# Editing an antibody Fv against bacterial archease

The target, bacterial archease: MSEHTGYEILEHTADKGVRAWGRTLEELFENASRGMYRLVVDPAGKQADVILPVQVEVPDPLDRSDLLVKWLRELIYLTDVQKVVFIDFTVHRVTETTVEGEARGVTVQDNSMLDGAPVKAVTYHGLRLEQTPKGWEAEFYVYV

The starting Fv, numbered sequentially along each chain: VH: EVQLVESGGGLVQPGGSLRLSCAASGFTFSSYFMVWVRQAPGKGLEWVAFISASGSLTYYADTMKGRFTISRDNSKNTLYLQMNSLRAEDTAVYYCTRYDIHNFDGSVWGQGTLVTVSS VL: DIQMTQSPSSLSASVGDRVTITCSASSSINFVYWYQQKPGKSPKPWIYRTDNLQSGVPSRFSGSGSGTDFTLTISSLQPEDFATYYCQHINQFPRTFGQGTKVEIK

Modelled complex:
């Protein structure tokens, strides 16, 4: 990860935190997604066998951080219902009300295929998303 | 209430071009991914193309790649399929469909439009 | 590309019979999707994510399977079940269909 785009895991006793940054909102959303799923699976050496287009729409969002939470929650939902753990992400467009992209992952037949615990929820507590001189940065917390 | 209506089919000579339209109503068209599927007479279903809600992402079956272009106009609630360099094997009923992974009852198919490619 | 192969291509059965249609994928998929199509009509979504019936689908229909092998079963065939049934995957693009299984009532 470069100083212009990347993520890092924030260690806490009870909750896992992720800090992500990017030159664009699209890169930020991609890196936030990568950070969240790094808690579940190590992507190294894995090849995706599922490609899912992903879209969320929030008609009246409070701000861009609401959009980020809804996007991350949609990924968690798809993992649960489609039995796919994502290892790669492309975010094509972030508008005031929508996010559109695709997620690539591996089929999960049972939990023994995971390297970590599944993410149960993304919370609004401690959530921030801010424009910076170099682009965009976010911080969010999840329950595992 | 949710409706998809295809049009623009007809008879065309090999090598010709045709543009299909799919008019959508009864739902927020701009919020949904859209797909074209075709069915040759007496044959099975064949997936043709996909377009994302904004139109920024498309996929094609290999046999149509380079000849067919899927597009949409969200201000007109209309999906399009531009077909060029048509061949006899492109003769089929063409359906537009809406796939909704969240709502089990949300996947909808139109009635289809027939394209006949013949000398 | 993932190929979907259905068996049989057609069958003839009596009202009340148990009917099983198979769908085999050329590589592992997580779910199969089934469609019913009657002559002259567009296809209808029928079973999603392998074993979930769409709204309005009679309980005599069921789906099962995993990996590469999937089935659609009609426990007691009725006259209105005369149709062609297709399977599909959505793991990758293209999202290919099986070639179809035509069910005829004797």

All structures and binding outcomes here were computed, and none was measured.

1. Heavy-chain Leu57→Phe with light-chain Asn30→Tyr/Phe31→Asn was predicted to bind far worse than the starting sequence, which remained the parent. Leu57 had rested against target His92, Asn30 had hydrogen-bonded to the target's Gln82 backbone, and Phe31 had covered target Val81, Gln82 and Lys83. Losing that aromatic cover may have mattered, but the mutant could not be placed reliably.

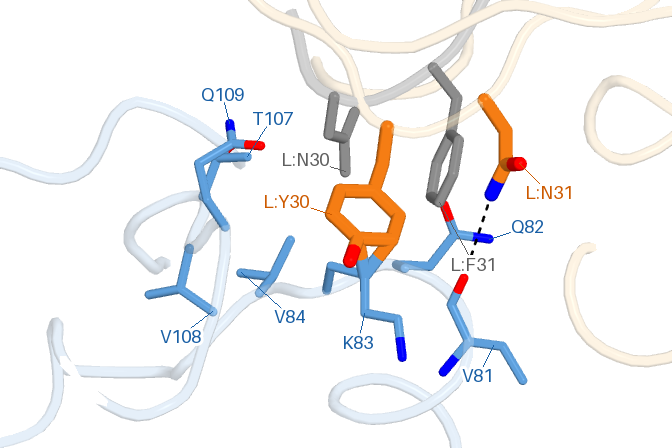
Light-chain Asn30→Tyr/Phe31→Asn near target Gln82, Lys83 and Thr107, with old side chains gray, new ones orange and target residues blue. These views use one predicted model apiece and draw its polar contacts as dashes; a bond that most other predictions lack is treated as absent in the text.

2. Heavy-chain Phe33→Met/Phe50→Trp/Ser54→Leu was computed to be strongly unfavorable and was discarded. Both phenylalanines had pressed against target Pro53, whose ring suits aromatic partners, while Ser54 had hydrogen-bonded to target Glu100. The edits changed that packing surface and removed a hydroxyl, but no dependable model showed which mattered.

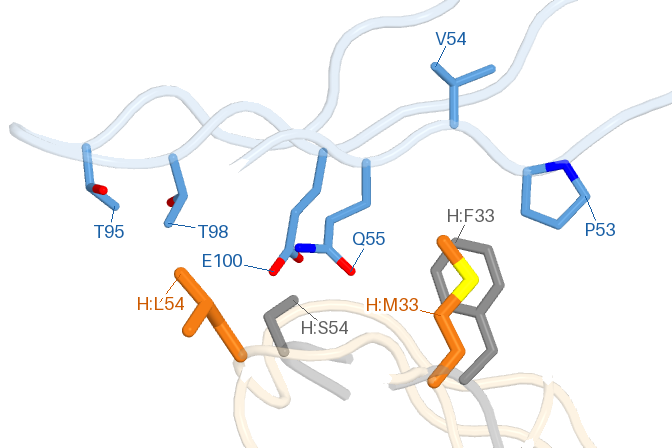
Heavy-chain Phe33→Met/Ser54→Leu beside target Pro53, Gln55 and Glu100.

3. Heavy-chain Ser31→Asp/Tyr59→Trp with light-chain Asn91→Asp/Arg95→Lys was predicted to impair binding severely and was dropped. Ser31 and Tyr59 had hydrogen-bonded to target Glu57 and Glu102, respectively, and both light-chain residues to the target's Ile51 backbone. The new contacts were uncertain, though aspartates near target Glu57 and Asp49 could have been repelled.

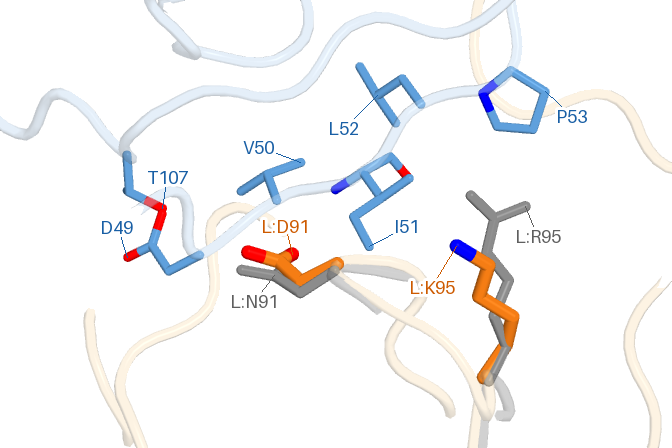
Light-chain Asn91→Asp/Arg95→Lys, overlaid on the parent's pose, near target Asp49 and Ile51.

4. Heavy-chain Leu57→Met was predicted to improve binding, and this mutant became the parent sequence. Where leucine had packed against target His92, methionine also reached Pro53, Glu100, Gly101 and Glu102. Its longer, flexible, unbranched side chain probably fitted these strands better, outweighing the loss of contact between heavy-chain Ile101 and target Leu78.

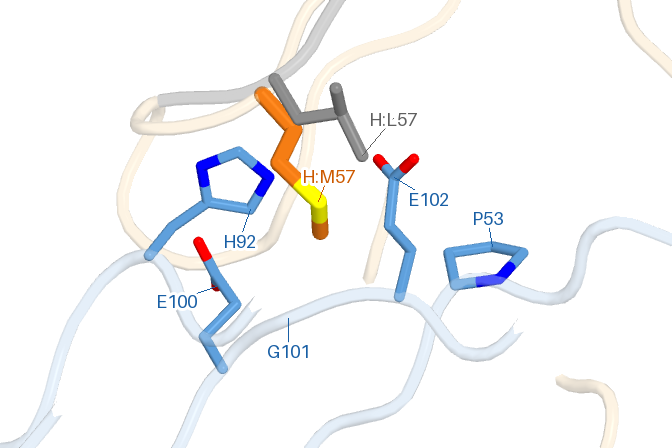
Heavy-chain Leu57→Met among target Pro53, His92, Glu100, Gly101 and Glu102.

5. Heavy-chain Ala53→Gly/Ser54→Gly/Phe104→Tyr with light-chain Gln92→Arg was computed to be favorable, and all were carried forward. The glycines kept backbone hydrogen bonds to target Glu100 and added others, Gly53 to target Gln55 and Gly54 to target Arg93. Tyr104 and Arg92 only grazed the target, and light-chain Arg95 lost its bond to target Ile51. Glycine's small size and flexibility may have let the CDR-H2 loop settle closer, although no edit was tested alone.

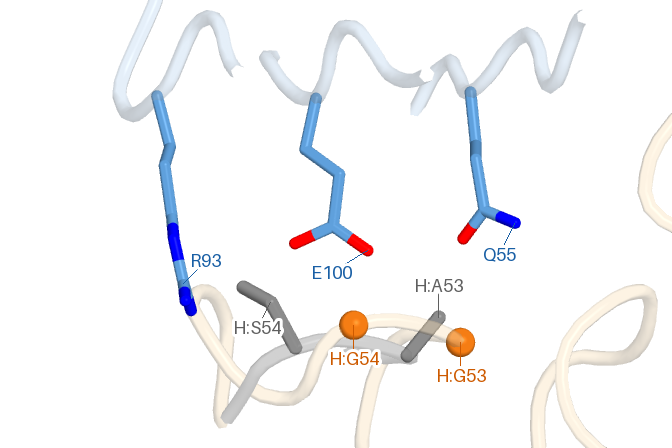
Heavy-chain Ala53→Gly/Ser54→Gly with target Gln55, Arg93 and Glu100.

6. Heavy-chain Gly54→Ser/Met57→Leu/Tyr104→Phe was predicted to be harmful, so the parent sequence stood. Serine regained its side-chain bond to target Glu100 but gave up the backbone bond to Arg93. Leucine reached target His92 and Glu102, missing Pro53, Glu100 and Gly101, and Phe104 made no lasting contact. This agreed with methionine's advantage in mutant 4, without separating the reversions.

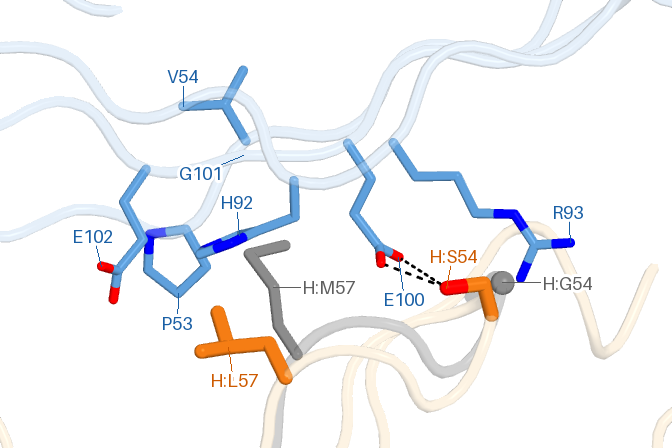
Heavy-chain Gly54→Ser/Met57→Leu near target Pro53, His92, Arg93 and Glu100.

7. The heavy-chain Gly53→Pro/Gly54→Ser/Met57→Ala/Tyr104→Phe mutant was predicted to bind worse and was set aside. Proline, which has no backbone NH, lay against target Gln55 and Glu100 without glycine's hydrogen bonds. Ser54 again lacked the bond to target Arg93, and alanine scarcely reached target His92 and Glu102. Both poorer backbone bonding and thinner packing plausibly contributed.

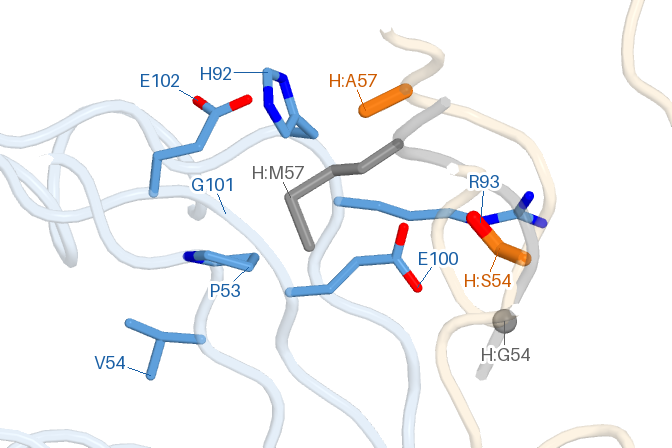
Heavy-chain Gly54→Ser/Met57→Ala beside target His92, Arg93, Glu100 and Glu102.

8. Heavy-chain Ser30→Lys was predicted to be harmless but offered no gain and was not kept. The backbone hydrogen bond to target Gln55 survived, while the side-chain bond to target Glu57 disappeared, suggesting that the latter contributed little. Despite its positive charge, lysine formed no salt bridge with that glutamate.

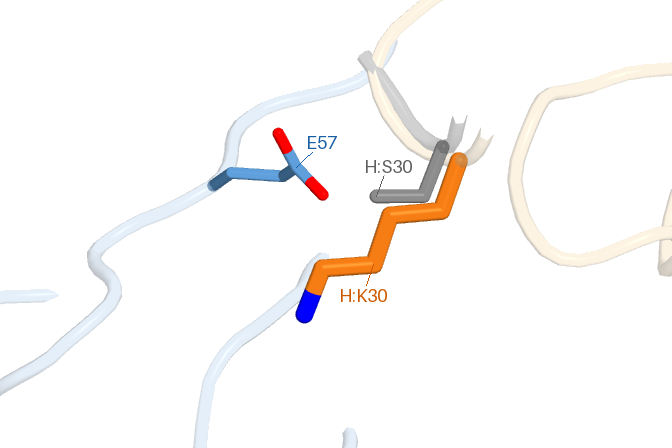
Heavy-chain Ser30→Lys near target Glu57.

9. Heavy-chain Gly53→Asp was computed to be highly unfavorable and was rejected. Glycine's backbone had bonded to target Gln55 and Glu100, whereas the mutant had no trustworthy placement. Aspartate probably crowded this close approach and brought a negative charge up against the glutamate.

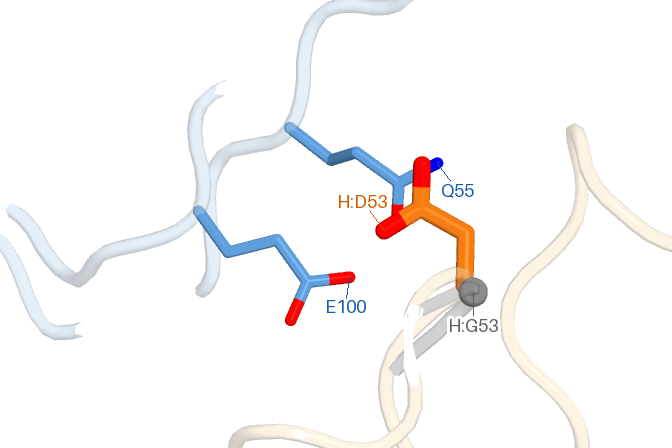
Heavy-chain Gly53→Asp, superimposed on the parent's pose, with target Gln55 and Glu100.

10. Heavy-chain Gly55→Leu was computed to be roughly neutral, leaving the parent sequence unchanged. Either residue merely brushed target Glu100. The added bulk presumably pointed away from the interface, showing how much tolerance can vary within one short loop.

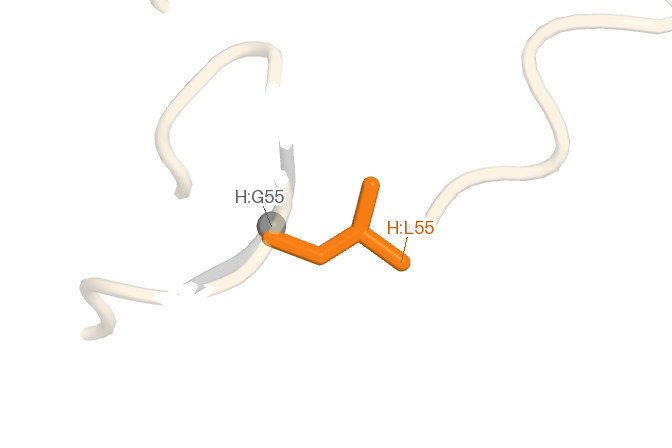
Heavy-chain Gly55→Leu, with no target residue near enough to draw.

11. Heavy-chain Phe33→Trp/Asn103→Leu with light-chain Phe93→Pro was predicted to be very harmful and went no further. Trp33 preserved the packing against target Pro53 and Gln55 and added a hydrogen bond to Gln55, while position 103 stayed peripheral. However, light-chain Pro93 lacked phenylalanine's contact with target Pro53, and heavy-chain Met57 lost it too. Disturbed packing there was a plausible cause, even though heavy-chain Tyr99 gained contact with that proline.

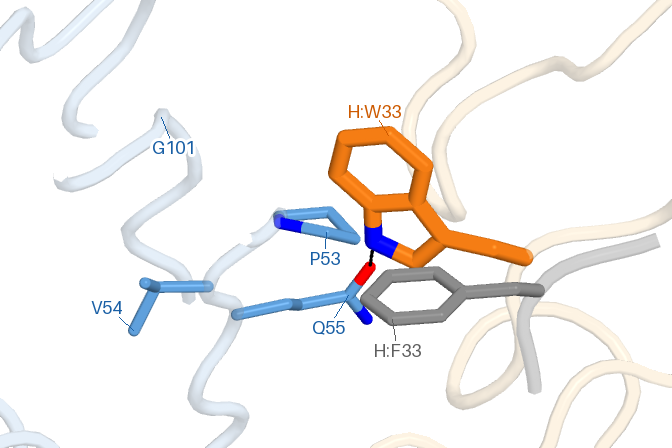
Heavy-chain Phe33→Trp beside target Pro53, Val54 and Gln55.

12. Heavy-chain Gly54→Pro with light-chain Asn30→Asp/Phe31→Leu/Phe93→Trp was predicted to bind much worse, and the parent sequence was retained. No reliable complex emerged. Proline could have disrupted Gly54's backbone bonds to target Arg93 and Glu100, and aspartate could not have replaced Asn30 as a donor to the target's Gln82 backbone. The rings that had met target Gln82, Lys83 and Pro53 changed too, so the cause stayed unresolved.

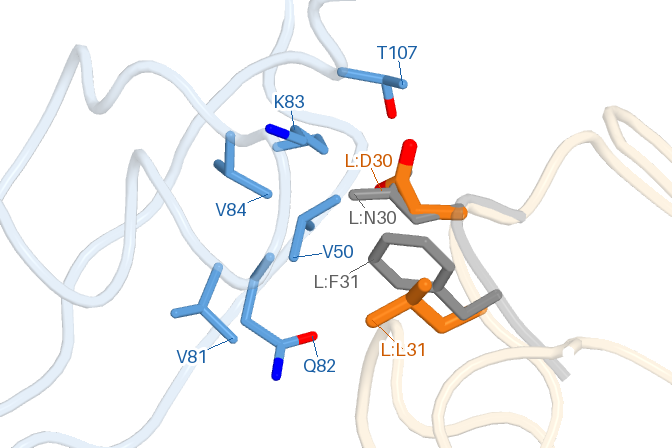
Light-chain Asn30→Asp/Phe31→Leu, placed on the parent's pose, near target Gln82, Lys83 and Thr107.

13. Heavy-chain Tyr104→Asn with light-chain Tyr33→Phe/Arg49→Ile/Asn91→Lys was predicted to impair binding greatly and was dropped. Lys91 gained a salt bridge to target Asp49 and packing against Asp49 and Val50, but lost asparagine's bond to the Asp49 backbone. Ile49 hardly reached target Val81, where arginine had rested, and Asn104 and Phe33 lost their predecessors' faint contacts. These losses may together have outweighed the salt bridge.

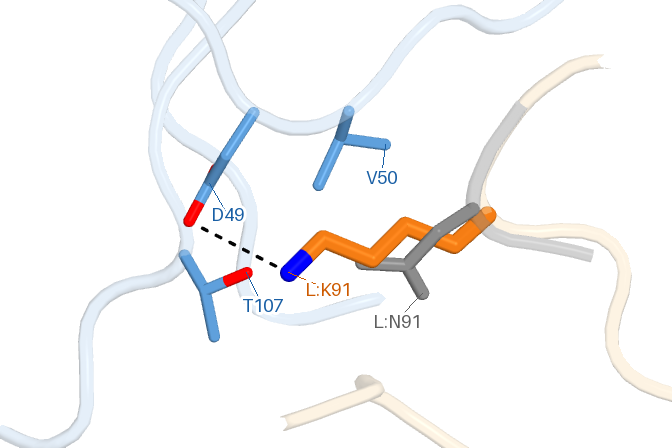
Light-chain Asn91→Lys with target Asp49, Val50 and Thr107.

14. Heavy-chain Tyr32→Ser/Tyr99→Gln with light-chain Asn91→Gln was predicted to be helpful and became the parent sequence. Gln91 kept the hydrogen bonds to the backbone of target Asp49 and Ile51 and, being a methylene longer, also packed against Asp49 and Val50. Elsewhere, heavy-chain His102 and Tyr104 gained contact with target Tyr77 and Leu78, respectively, and light-chain Asn30 bonded to the target's Lys83 backbone. Neither edited heavy-chain position contacted the target consistently before or after, but their smaller side chains may have helped indirectly.

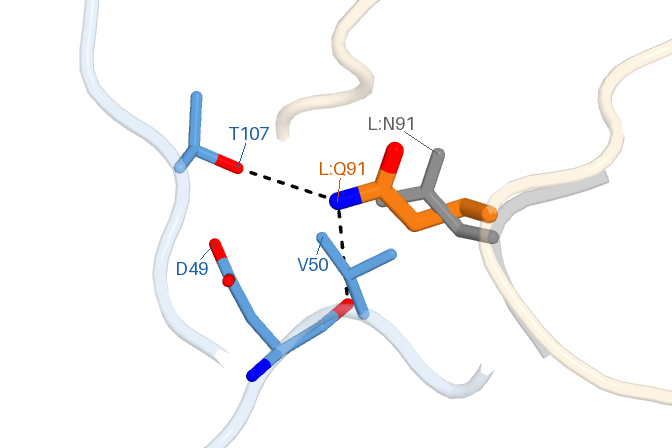
Light-chain Asn91→Gln with target Asp49, Val50 and Thr107.

15. Heavy-chain Ser56→Ala with light-chain Asn30→Gln/Arg49→Asn was computed to be unfavorable and was not adopted. Ala56 lay against target Arg93 and Glu100 but lost serine's hydrogen bonds to Glu100. Gln30 bonded to target Gln109 instead of Gln82, Lys83 and Thr107, and Asn49 traded packing against target Val81 for a bond to its backbone. The new bonds apparently did not repay those lost.

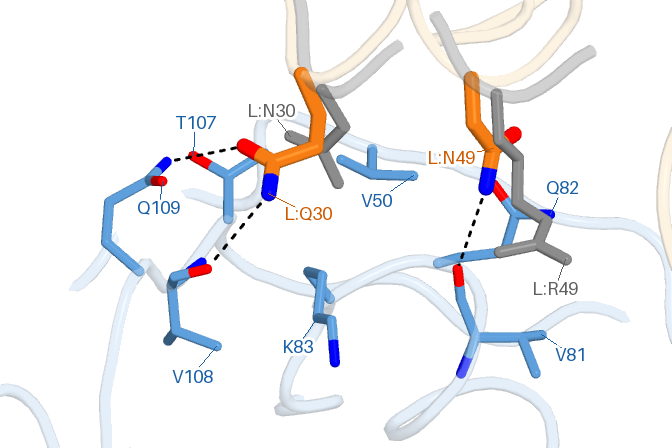
Light-chain Asn30→Gln/Arg49→Asn near target Val81, Gln82, Thr107 and Gln109.

16. Light-chain Phe93→Trp was predicted to bind about as well as the parent sequence, which was kept. Tryptophan still rested against target Pro53 and added a hydrogen bond to target Glu102, while heavy-chain Tyr59 lost its packing against that glutamate. Gain and loss may have cancelled, and this edit alone seemed unlikely to explain mutant 12.

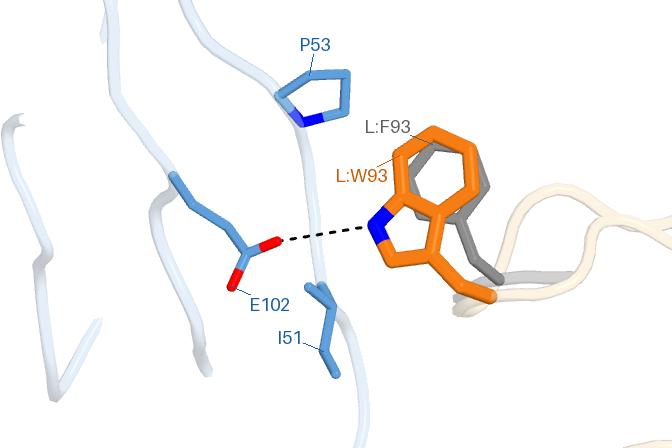
Light-chain Phe93→Trp beside target Ile51, Pro53 and Glu102.

Mutant 14 was the best design overall and was predicted to bind far better than the start, with a confidently modelled interface. It carried heavy-chain Tyr32→Ser/Ala53→Gly/Ser54→Gly/Leu57→Met/Tyr99→Gln/Phe104→Tyr and light-chain Asn91→Gln/Gln92→Arg.

Its sequence: VH: EVQLVESGGGLVQPGGSLRLSCAASGFTFSSSFMVWVRQAPGKGLEWVAFISGGGSMTYYADTMKGRFTISRDNSKNTLYLQMNSLRAEDTAVYYCTRQDIHNYDGSVWGQGTLVTVSS VL: DIQMTQSPSSLSASVGDRVTITCSASSSINFVYWYQQKPGKSPKPWIYRTDNLQSGVPSRFSGSGSGTDFTLTISSLQPEDFATYYCQHIQRFPRTFGQGTKVEIK

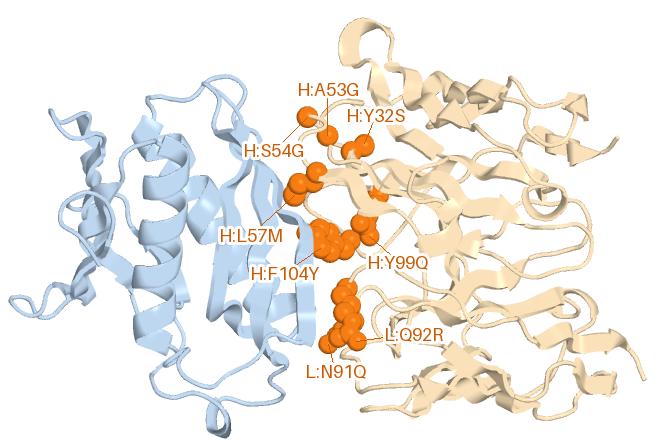
The final complex, with the target pale blue, the binder pale orange and side chains that differ from the start as orange spheres.

Against archease, the predictions favored surrounding target Pro53 with aromatic rings at heavy-chain 33 and 50 and light-chain 93, plus a flexible methionine at heavy-chain 57, the only gain isolated by a single edit. Near target Glu100, they favored heavy-chain glycines at 53 and 54, flanked by hydrogen-bonding serines at 52 and 56. The preferred light chain offered amides to the target's backbone, Asn30 to Gln82 and Lys83 and Gln91 to Asp49. Heavy-chain His102 and Tyr104 and light-chain Phe31 and Arg49 laid large side chains along the target's helical surface.

The predictions most clearly disfavored aspartate at heavy-chain 53. With less certainty, because the edits came in groups, they also argued against proline at heavy-chain 53 or 54, added acids near target carboxylates, and removing the rings around target Pro53.